# Shaping an antibody against a pentapeptide repeat-containing protein

The target is a bacterial pentapeptide repeat-containing protein: MDQADFLDDPIFHHLRNNNVEKFSQEMMRRGKVVLEGANFRGVDFQAFPLDTLFLKACYLRDANLRGCDIRHWDLEGSSIHHARIGGTYFPDDVEPDELMMSHTLGTRIRARLNHRVVVGATRKKPAEGA

The starting antibody Fv, numbered sequentially along each chain: VH: QVQLQQSGAELAKPGASVNLSCKASGYTSTRYIMHWVKQRPGQGLEWIGYIILNYNFVSYNQQFKDKATLTADKSSSTAYMQLSRLTYEDSSVYYCARASLTRHNGYFYMDVWGTGTTVTVSS VL: DVLMTQIPLSLPVSLGDQASISCRSSQNSSNSSLLEFLEWYLQKPGQSPKLLIYKASNRASGVPDRFSGSGSGTDFTLKISRVEAEDLGVYYCFQSLAVPYTFGSGTKLEIK

The predicted pose of the binder on its target:
């Protein structure tokens, strides 16, 4: 399921084709667009108005995110391997070490608020005898 | 401390146009979306549209596309709404409301509202 | 358009009662993410609306913990565990996912 034509959504195609005008027209009609698990390898986001676009768990290898404000994205499970990230505003729930690891080694990002269980503990069994 | 100051009440005749303003104060270097909301007397809330001030990017409720025109002056932190071809149905309170872009958990909800501008259309 | 149906339209209560307000969206195959863009607002008499709940269950800053939101899919609930006089007014659910963004019809919380 993770291939170049993964999504039929026009927004996905406009991003991959660097078509800012059609992207903007479609976003005006739709409102907020959530794209999950999409392949954005090498995509240039720099010129797009991203405010109402929400990516979740997307593949961002070699993407151009320079100067982009993506504080509203959910980067849990995303990879930013070799992405251009100069001046990028990242979500507050992603630690700098996670960003660096993903950028350098291609690991999947683990967001603090969306992924962490109780620190230093194994998962608790559900209570018996409610 | 963030506040939205809306322009004063408007009295207009059918067929006229009015211009409403919404000035943000207390903001520093924050990108945001400004929404506009209509409320007829004794009625519920109706979303008109929004503008993203940094881009002059606008989105409209289709019912208002030929009624409302949203603009902004980024240098003065002021959003504007022009209502054209006024009818009695346009008599309402009009609110502006800000959605912040500064924090993941604070994004895209209307956390600051203006005091409202009453528009009265009568002959 | 996504229709937001609130039940009840009017909710008379005594102070100290528990209150429960229901909000249901019309189904749309493109709206699977509604949970993240479902909000609750309170408009007290003579005032502008104020945000109470965002992302269906998260209380906004300064909102007392007697308010709680829950729900999934197309069905959402706002609960007030013990109603106080300052809680009176009209409650609106709001979806901010699909244009046009839409409010529910409102639920008036009032004494009696």
């Amino acid at each position: 399921m993770d291939q170049a034509d993964f999504l039929d959504d026009p927004i996905f195609h406009h991003l991959r084709n660097n078509n800012v005008e059609k992207f903007s027209q479609e976003m005006m009609r739709r409102g907020k667009v959530v794209l999950e698990g999409a392949n954005f390898r090498g995509v240039d986001f720099q010129a797009f108005p991203l405010d109402t676009l929400f990516l979740k768990a997307c593949y961002l290898r070699d993407a151009n995110l320079r100067g982009c404000d993506i504080r509203h994205w959910d980067l849990e499970g995303s990879s930013i391997h070799h992405a251009r990230i100069g001046g990028t505003y990242f979500p507050d729930d992603v630690e700098p070490d996670e960003l660096m690891m993903s950028h350098t080694l291609g690991t999947r990002i683990r967001a603090r608020l969306n992924h962490r269980v109780v620190v230093g503990a194994t998962r608790k069994k559900p209570a018996e005898g409610a | 401390q963030v506040q939205l100051q809306q322009s004063g009440a408007e009295l207009a005749k059918p067929g006229a146009s009015v211009n409403l303003s919404c000035k943000a104060s207390g903001y520093t270097s924050t990108r945001y979306i400004m929404h506009w909301v209509k409320q007829r007397p004794g009625q519920g809330l109706e979303w008109i549209g929004y503008i993203i001030l940094n881009y002059n990017f606008v989105s409209y409720n289709q019912q208002f596309k030929d009624k409302a025109t949203l603009t902004a002056d980024k240098s003065s932190s002021t959003a504007y709404m022009q209502l054209s071809r006024l009818t009695y149905e346009d008599s309402s309170v009009y609110y502006c409301a800000r959605a912040s872009l500064t924090r993941h958990n604070g994004y895209f909800y209307m956390d600051v509202w203006g005091t409202g501008t009453t528009v009265t259309v009568s002959s | 358009d996504v229709l937001m149906t609130q039940i009840p339209l009017s909710l008379p209560v005594s102070l100290g009662d528990q209150a429960s307000i229901s909000c249901r969206s019309s189904q749309n195959s493109s709206n699977s993410s509604l949970l993240e863009f479902l909000e609750w607002y309170l408009q007290k008499p003579g005032q502008s609306p104020k945000l109470l709940i965002y992302k269906a269950s998260n209380r906004a800053s300064g909102v007392p913990d007697r308010f709680s939101g829950s729900g999934s899919g197309t069905d959402f609930t706002l609960k007030i565990s013990r109603v106080e006089a300052e809680d009176l007014g009209v409650y609106y659910c709001f979806q901010s996912l699909a244009v046009p963004y839409t409010f529910g019809s409102g639920t008036k919380l009032e004494i009696k």

All structures and effects on binding here are computed predictions, not measurements.

## Heavy CDR3 and the light loops

The first mutant combines heavy R103S and light L97Y. Heavy Arg103 has no stable contact, while light Leu97 rests against target Lys32, their backbones hydrogen-bonded. This variant is predicted to be a far weaker binder than the starting design, which remains the template. No reliable pose emerges to explain why.

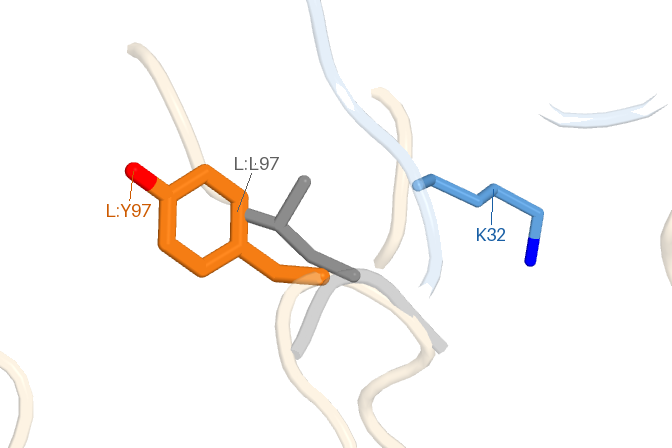
Light L97Y overlaid on the template's pose near target Lys32, with the old side chain gray, the new orange and the target blue. Throughout, dashed lines are the polar contacts of just the one model drawn; the text follows the consensus of the predictions, so the two can differ.

Next come heavy H104T and light S33Y. Heavy His104 grazes target Asp92 and Asp93, and light Ser33 grazes target Val34. Taken together, the changes appear to favor binding in the prediction, and both enter the template. The pose shifts, and heavy Thr104 has no steady partner. Light Tyr33 lies against target Val34 and Lys56 and hydrogen-bonds to target Glu36, so its longer reach plausibly helps.

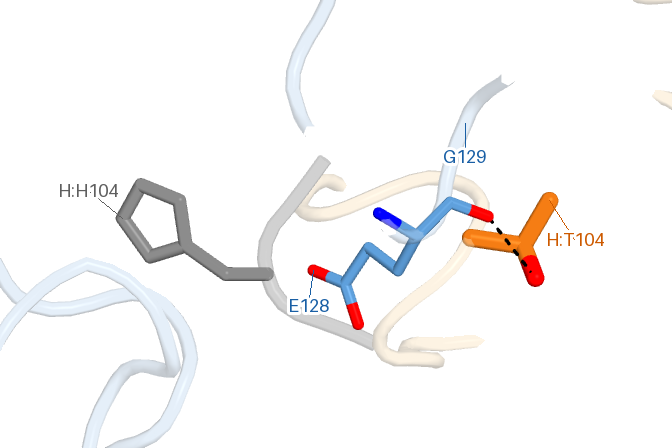
Heavy H104T in the mutant's pose, with target Glu128 and Gly129.

## Heavy CDR2 and the target helix

Heavy F57Y is paired with light V99S. Heavy Phe57 covers target Ser24, Met27 and Met28; light Val99 touches target Gly31 and Arg30, bonding to the latter's backbone. When you put these into the binder, predicted affinity falls sharply. The pose is uncertain, so neither change can be singled out.

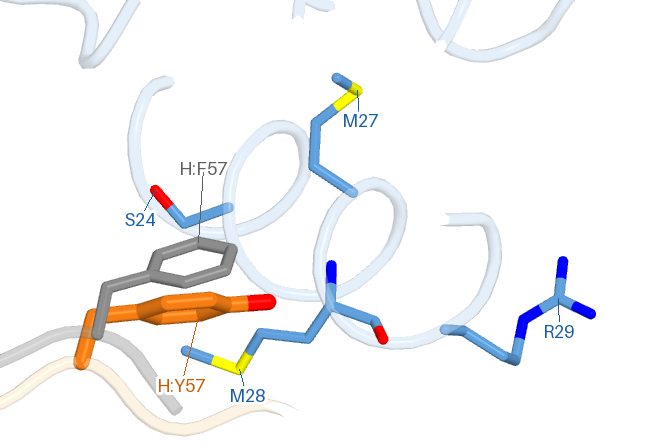
Heavy F57Y overlaid on the template's pose, with target Ser24, Met27, Met28 and Arg29.

Heavy F57L replaces the same ring, alongside heavy T102Y at a position without stable contact. Carrying both, the binder is improved in predicted binding and becomes the template. Heavy Leu57 meets target Ser24, Met28 and Pro49, while heavy Tyr102 finds no steady partner. Heavy Tyr50 and Ile52 now reach target Met28, suggesting that the smaller leucine lets nonpolar neighbors close around it.

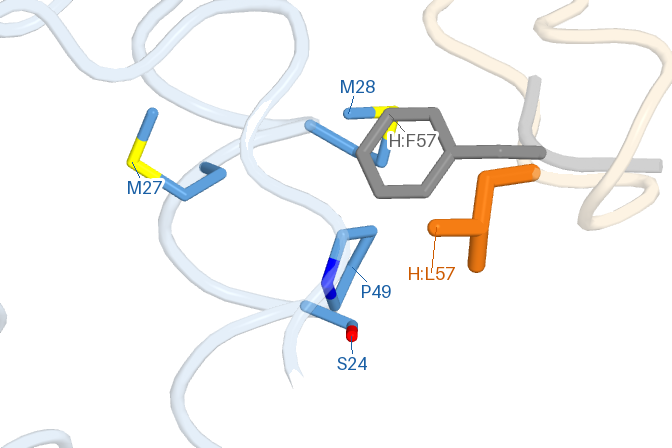
Heavy F57L with target Ser24, Met27, Met28 and Pro49.

## Around target Asp51 and the strands

Heavy I52G and light F37Y follow. Heavy Ile52 contacts target Met28 and Asp51, and light Phe37 sits against target Lys32, Val34 and Phe54. These changes within the binding region strongly disfavor predicted binding, leaving no dependable pose. Glycine may leave a cavity, or the added hydroxyl may fit poorly.

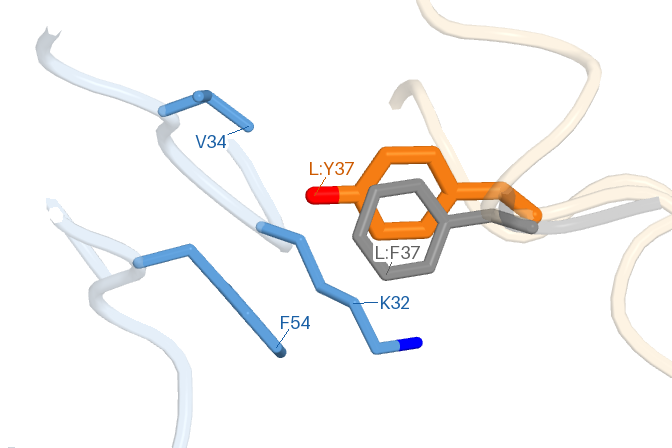
Light F37Y overlaid on the template's pose, with target Lys32, Val34 and Phe54.

Heavy Y55R alters a contact with target Pro49, while light Y33F removes the hydroxyl from the ring that bonds to target Glu36. The result is a predicted affinity loss. Heavy Arg55 keeps its contact and adds a salt bridge to target Asp51, and light Phe33 keeps its packing. That apparently cannot offset losing the hydrogen bond and a salt bridge between heavy Arg103 and target Asp92.

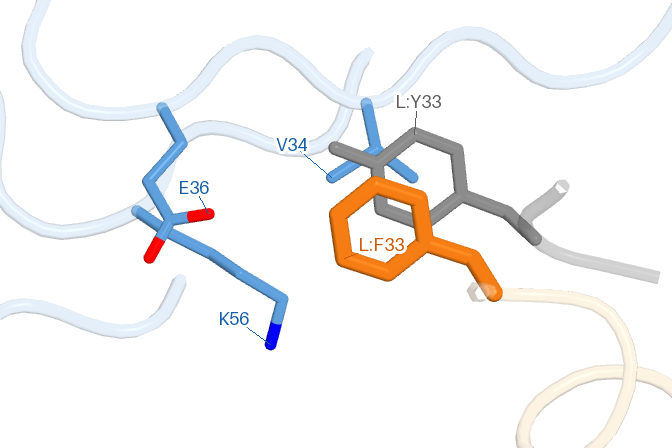
Light Y33F with target Val34, Glu36 and Lys56.

## Heavy CDR3 near target Arg71

The next mutant carries heavy L101N and N105R. Heavy Leu101 only brushes target Asp69 and Arg71, and heavy Asn105 has no stable contact. This variant is a stronger predicted binder than the template and replaces it. Heavy Asn101 nestles against target Arg71 and His72, hydrogen-bonding to the histidine, so an amide probably suits this polar patch better. Heavy Arg105 stays free, and heavy Arg103 loses its salt bridge.

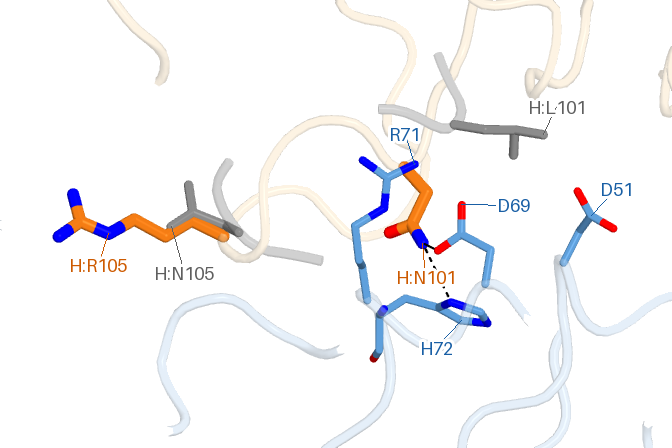
Heavy L101N and N105R with target Asp51, Asp69, Arg71 and His72.

## The light loops near target Lys56 and Gly31

Heavy Y55V comes with light E36K. Heavy Tyr55 leans on target Pro49, and light Glu36 forms a salt bridge with target Lys56. Taken together, they appear to disfavor modelled binding severely. No pose is trustworthy, but repulsion between lysines is a likely contributor.

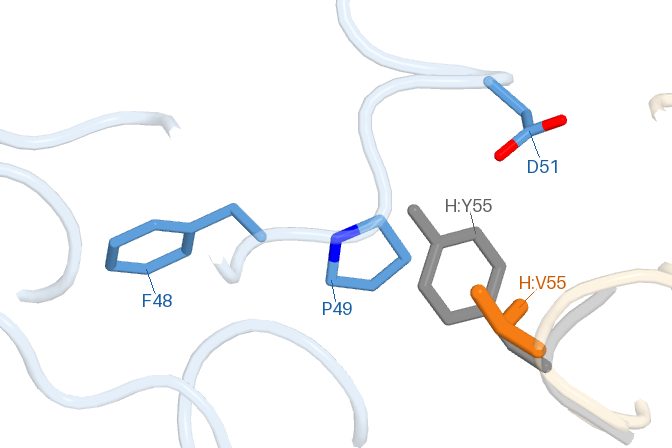
Heavy Y55V overlaid on the template's pose, with target Phe48, Pro49 and Asp51.

Heavy Y102I and light Y101F replace two tyrosines, the first skimming target Arg71 and the second resting on target Gly31. When you introduce both, predicted affinity drops steeply. Neither new residue holds a contact, heavy Asn101 leaves target Arg71 and His72, and heavy Phe108 leaves target Asp51. Either tyrosine may help position the loops.

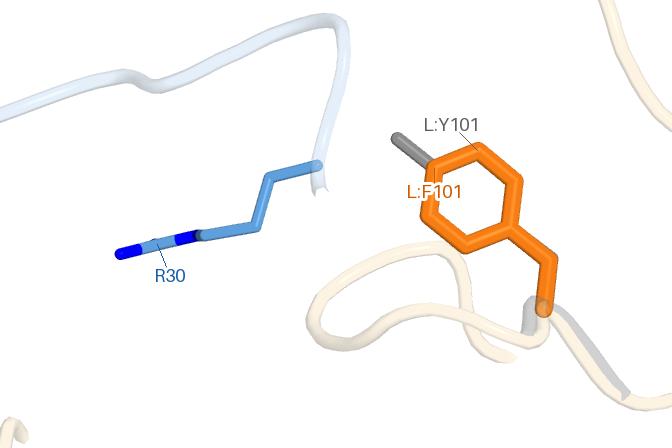
Light Y101F in the mutant's pose, with target Arg30.

Light Y101F is now combined with light E36S, altering the contacts with target Gly31 and Lys56, respectively. Carrying these, the binder is greatly impaired in predicted binding and cannot be placed reliably. Serine cannot form the salt bridge, and the tyrosine hydroxyl may matter too.

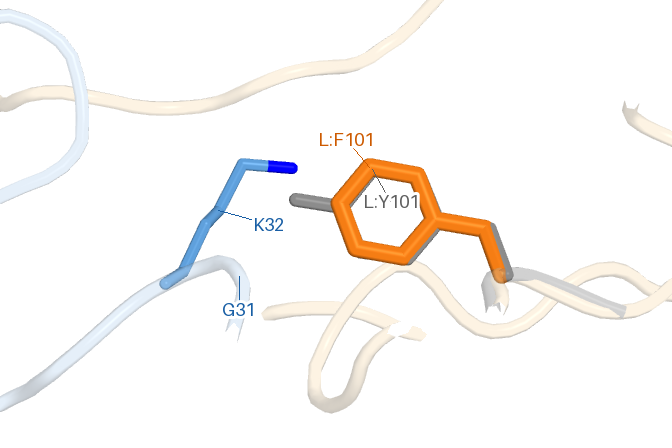
Light Y101F overlaid on the template's pose, with target Gly31 and Lys32.

## Heavy CDR2 near target Pro49

Heavy L57Y and V58M change adjacent residues. Heavy Leu57 contacts target Ser24, Met28 and Pro49, while heavy Val58 just reaches that methionine. The pair strongly disfavors predicted binding. The pose is unresolved, though tyrosine may be too bulky or polar for a site that accepts leucine and phenylalanine.

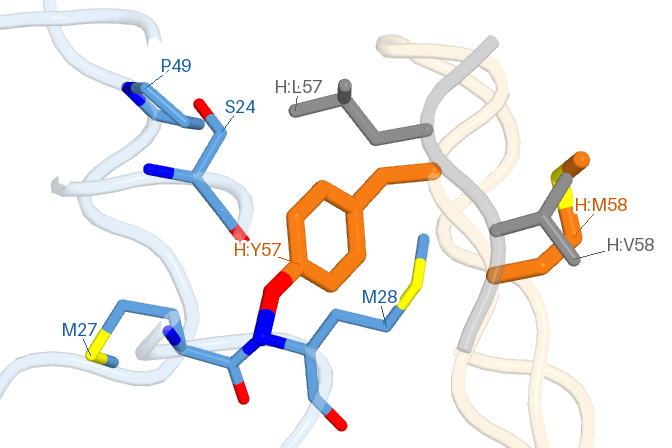
Heavy L57Y and V58M with target Ser24, Met27, Met28 and Pro49.

Heavy Y55M and light E36Y replace partners of target Pro49 and Lys56, respectively. The outcome is a loss of predicted affinity. In a shifted pose, heavy Met55 still meets the proline, but light Tyr36 holds no contact. Heavy Tyr102 and Phe108 gain packing while heavy Asn101 loses it. The missing salt bridge is again a plausible cause.

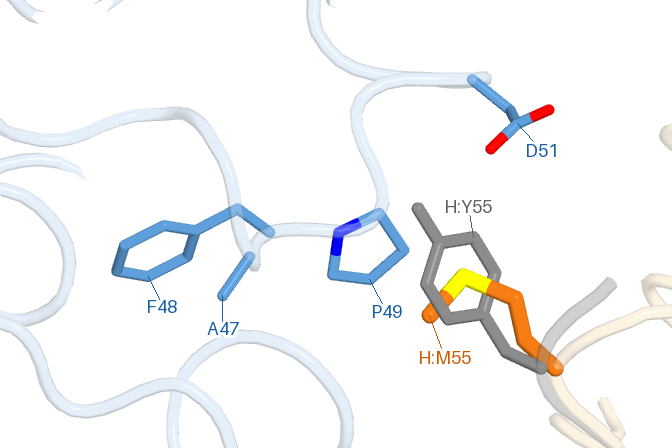
Heavy Y55M with target Ala47, Phe48, Pro49 and Asp51.

## Around target Lys32 and Met28

Light S96E is paired with light A98Y. Light Ser96 hydrogen-bonds to target Lys32 through backbone and side chain, and light Ala98 grazes target Arg30. This variant is predicted to be much weaker than the template. Light Glu96 forms a salt bridge with the lysine, and light Tyr98 still only grazes the arginine. Heavy Asn101 and Phe108 both leave target His72, suggesting that the added bulk disturbs the wider fit.

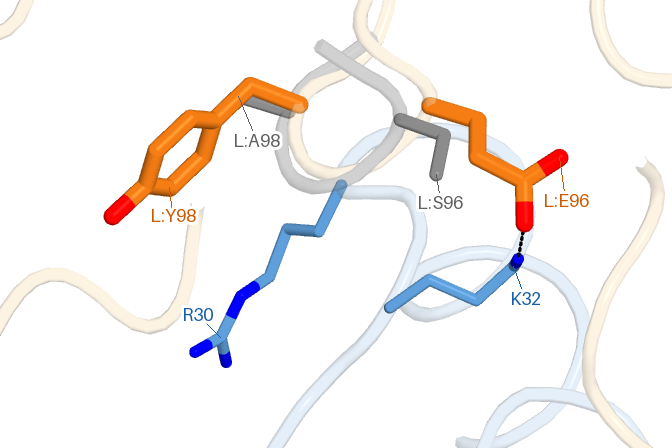
Light S96E and A98Y with target Arg30 and Lys32.

Heavy I52K and S59M both alter neighbors of target Met28. Heavy Ile52 also touches target Asp51, and heavy Ser59 bonds to the methionine's backbone. Together, the changes appear highly unfavorable to modelled binding. Heavy Lys52 gains a salt bridge to target Asp51 and a hydrogen bond to target Thr52, but leaves the methionine. Heavy Met59 keeps only packing, and heavy CDR3 contacts rearrange. The new polar bonds seemingly cannot replace the original fit.

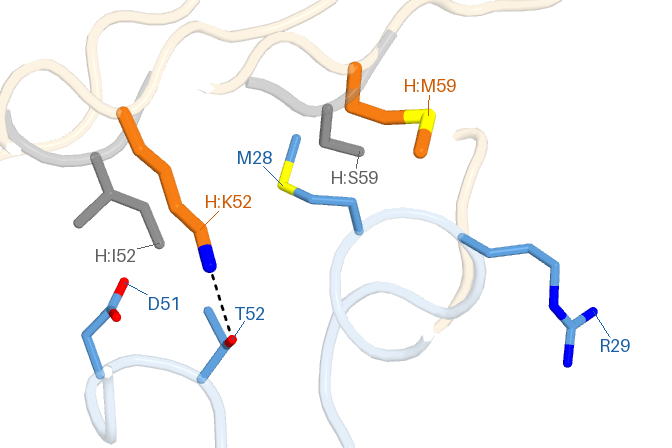
Heavy I52K and S59M with target Met28, Arg29, Asp51 and Thr52.

Light S96R and L97I change residues that hydrogen-bond to target Lys32. When you put them in, predicted affinity falls a long way, with no credible pose. Arginine may crowd and repel the lysine, and isoleucine's branching may strain the backbone pairing.

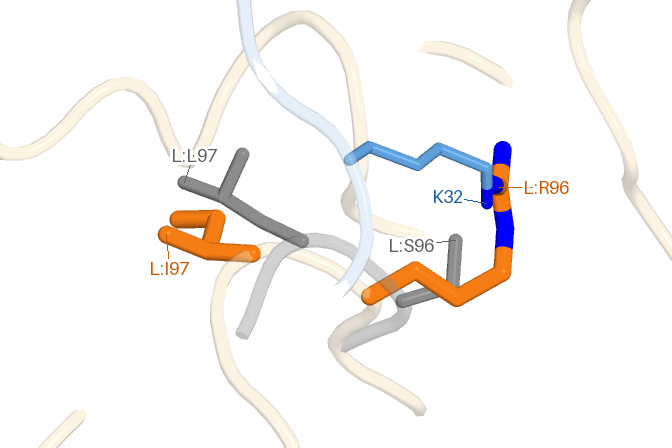
Light S96R and L97I overlaid on the template's pose, with target Lys32.

Light E36K and F37L alter the salt bridge to target Lys56 and the ring against target Lys32, Val34 and Phe54. Carrying both, the binder is severely impaired in predicted binding. Without a settled pose, charge repulsion and reduced packing are only likely explanations.

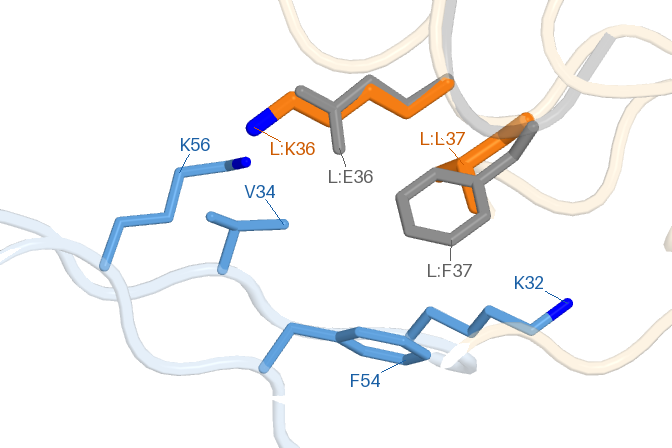
Light E36K and F37L overlaid on the template's pose, with target Lys32, Val34, Phe54 and Lys56.

## The whole interface

The best design carries heavy F57L, L101N, T102Y, H104T and N105R with light S33Y, and is predicted to bind far better than the start.

Its sequence: VH: QVQLQQSGAELAKPGASVNLSCKASGYTSTRYIMHWVKQRPGQGLEWIGYIILNYNLVSYNQQFKDKATLTADKSSSTAYMQLSRLTYEDSSVYYCARASNYRTRGYFYMDVWGTGTTVTVSS VL: DVLMTQIPLSLPVSLGDQASISCRSSQNSSNSYLLEFLEWYLQKPGQSPKLLIYKASNRASGVPDRFSGSGSGTDFTLKISRVEAEDLGVYYCFQSLAVPYTFGSGTKLEIK

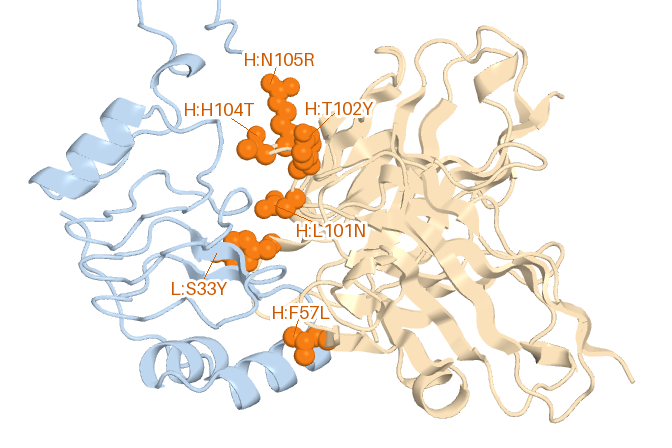
The final complex, with the target pale blue, the binder pale orange and changed side chains as orange spheres.

Because every mutant pairs two changes, single-position preferences are inferences. On the heavy chain, the predictions favor Tyr50, Ile52 and Leu57 as hydrophobic packing around target Met28, with small, polar Ser59 bonding to its backbone and Tyr55 against target Pro49. Short polar residues suit heavy 101 and 104, which in the final complex hydrogen-bond to target His72 and Asp92. Heavy Arg31, never varied, supplies a positive charge for target Asp51 and Asp69.

On the light chain, the predictions favor a hydrogen-bonding aromatic at 33, an acid at 36 facing target Lys56, and phenylalanine at 37 over target Val34 and Phe54. Light Ser96, Leu97, Val99 and Tyr101 hold the target's Arg30 to Lys32 stretch, largely through backbone bonds and close packing.

The predictions argue against tyrosine at heavy 57, glycine or lysine at heavy 52, losing the acid at light 36, enlarging light 96, and removing the hydroxyl at light 33 or 101. None of the mutants that gain a salt bridge at the expense of existing contacts is predicted to bind better.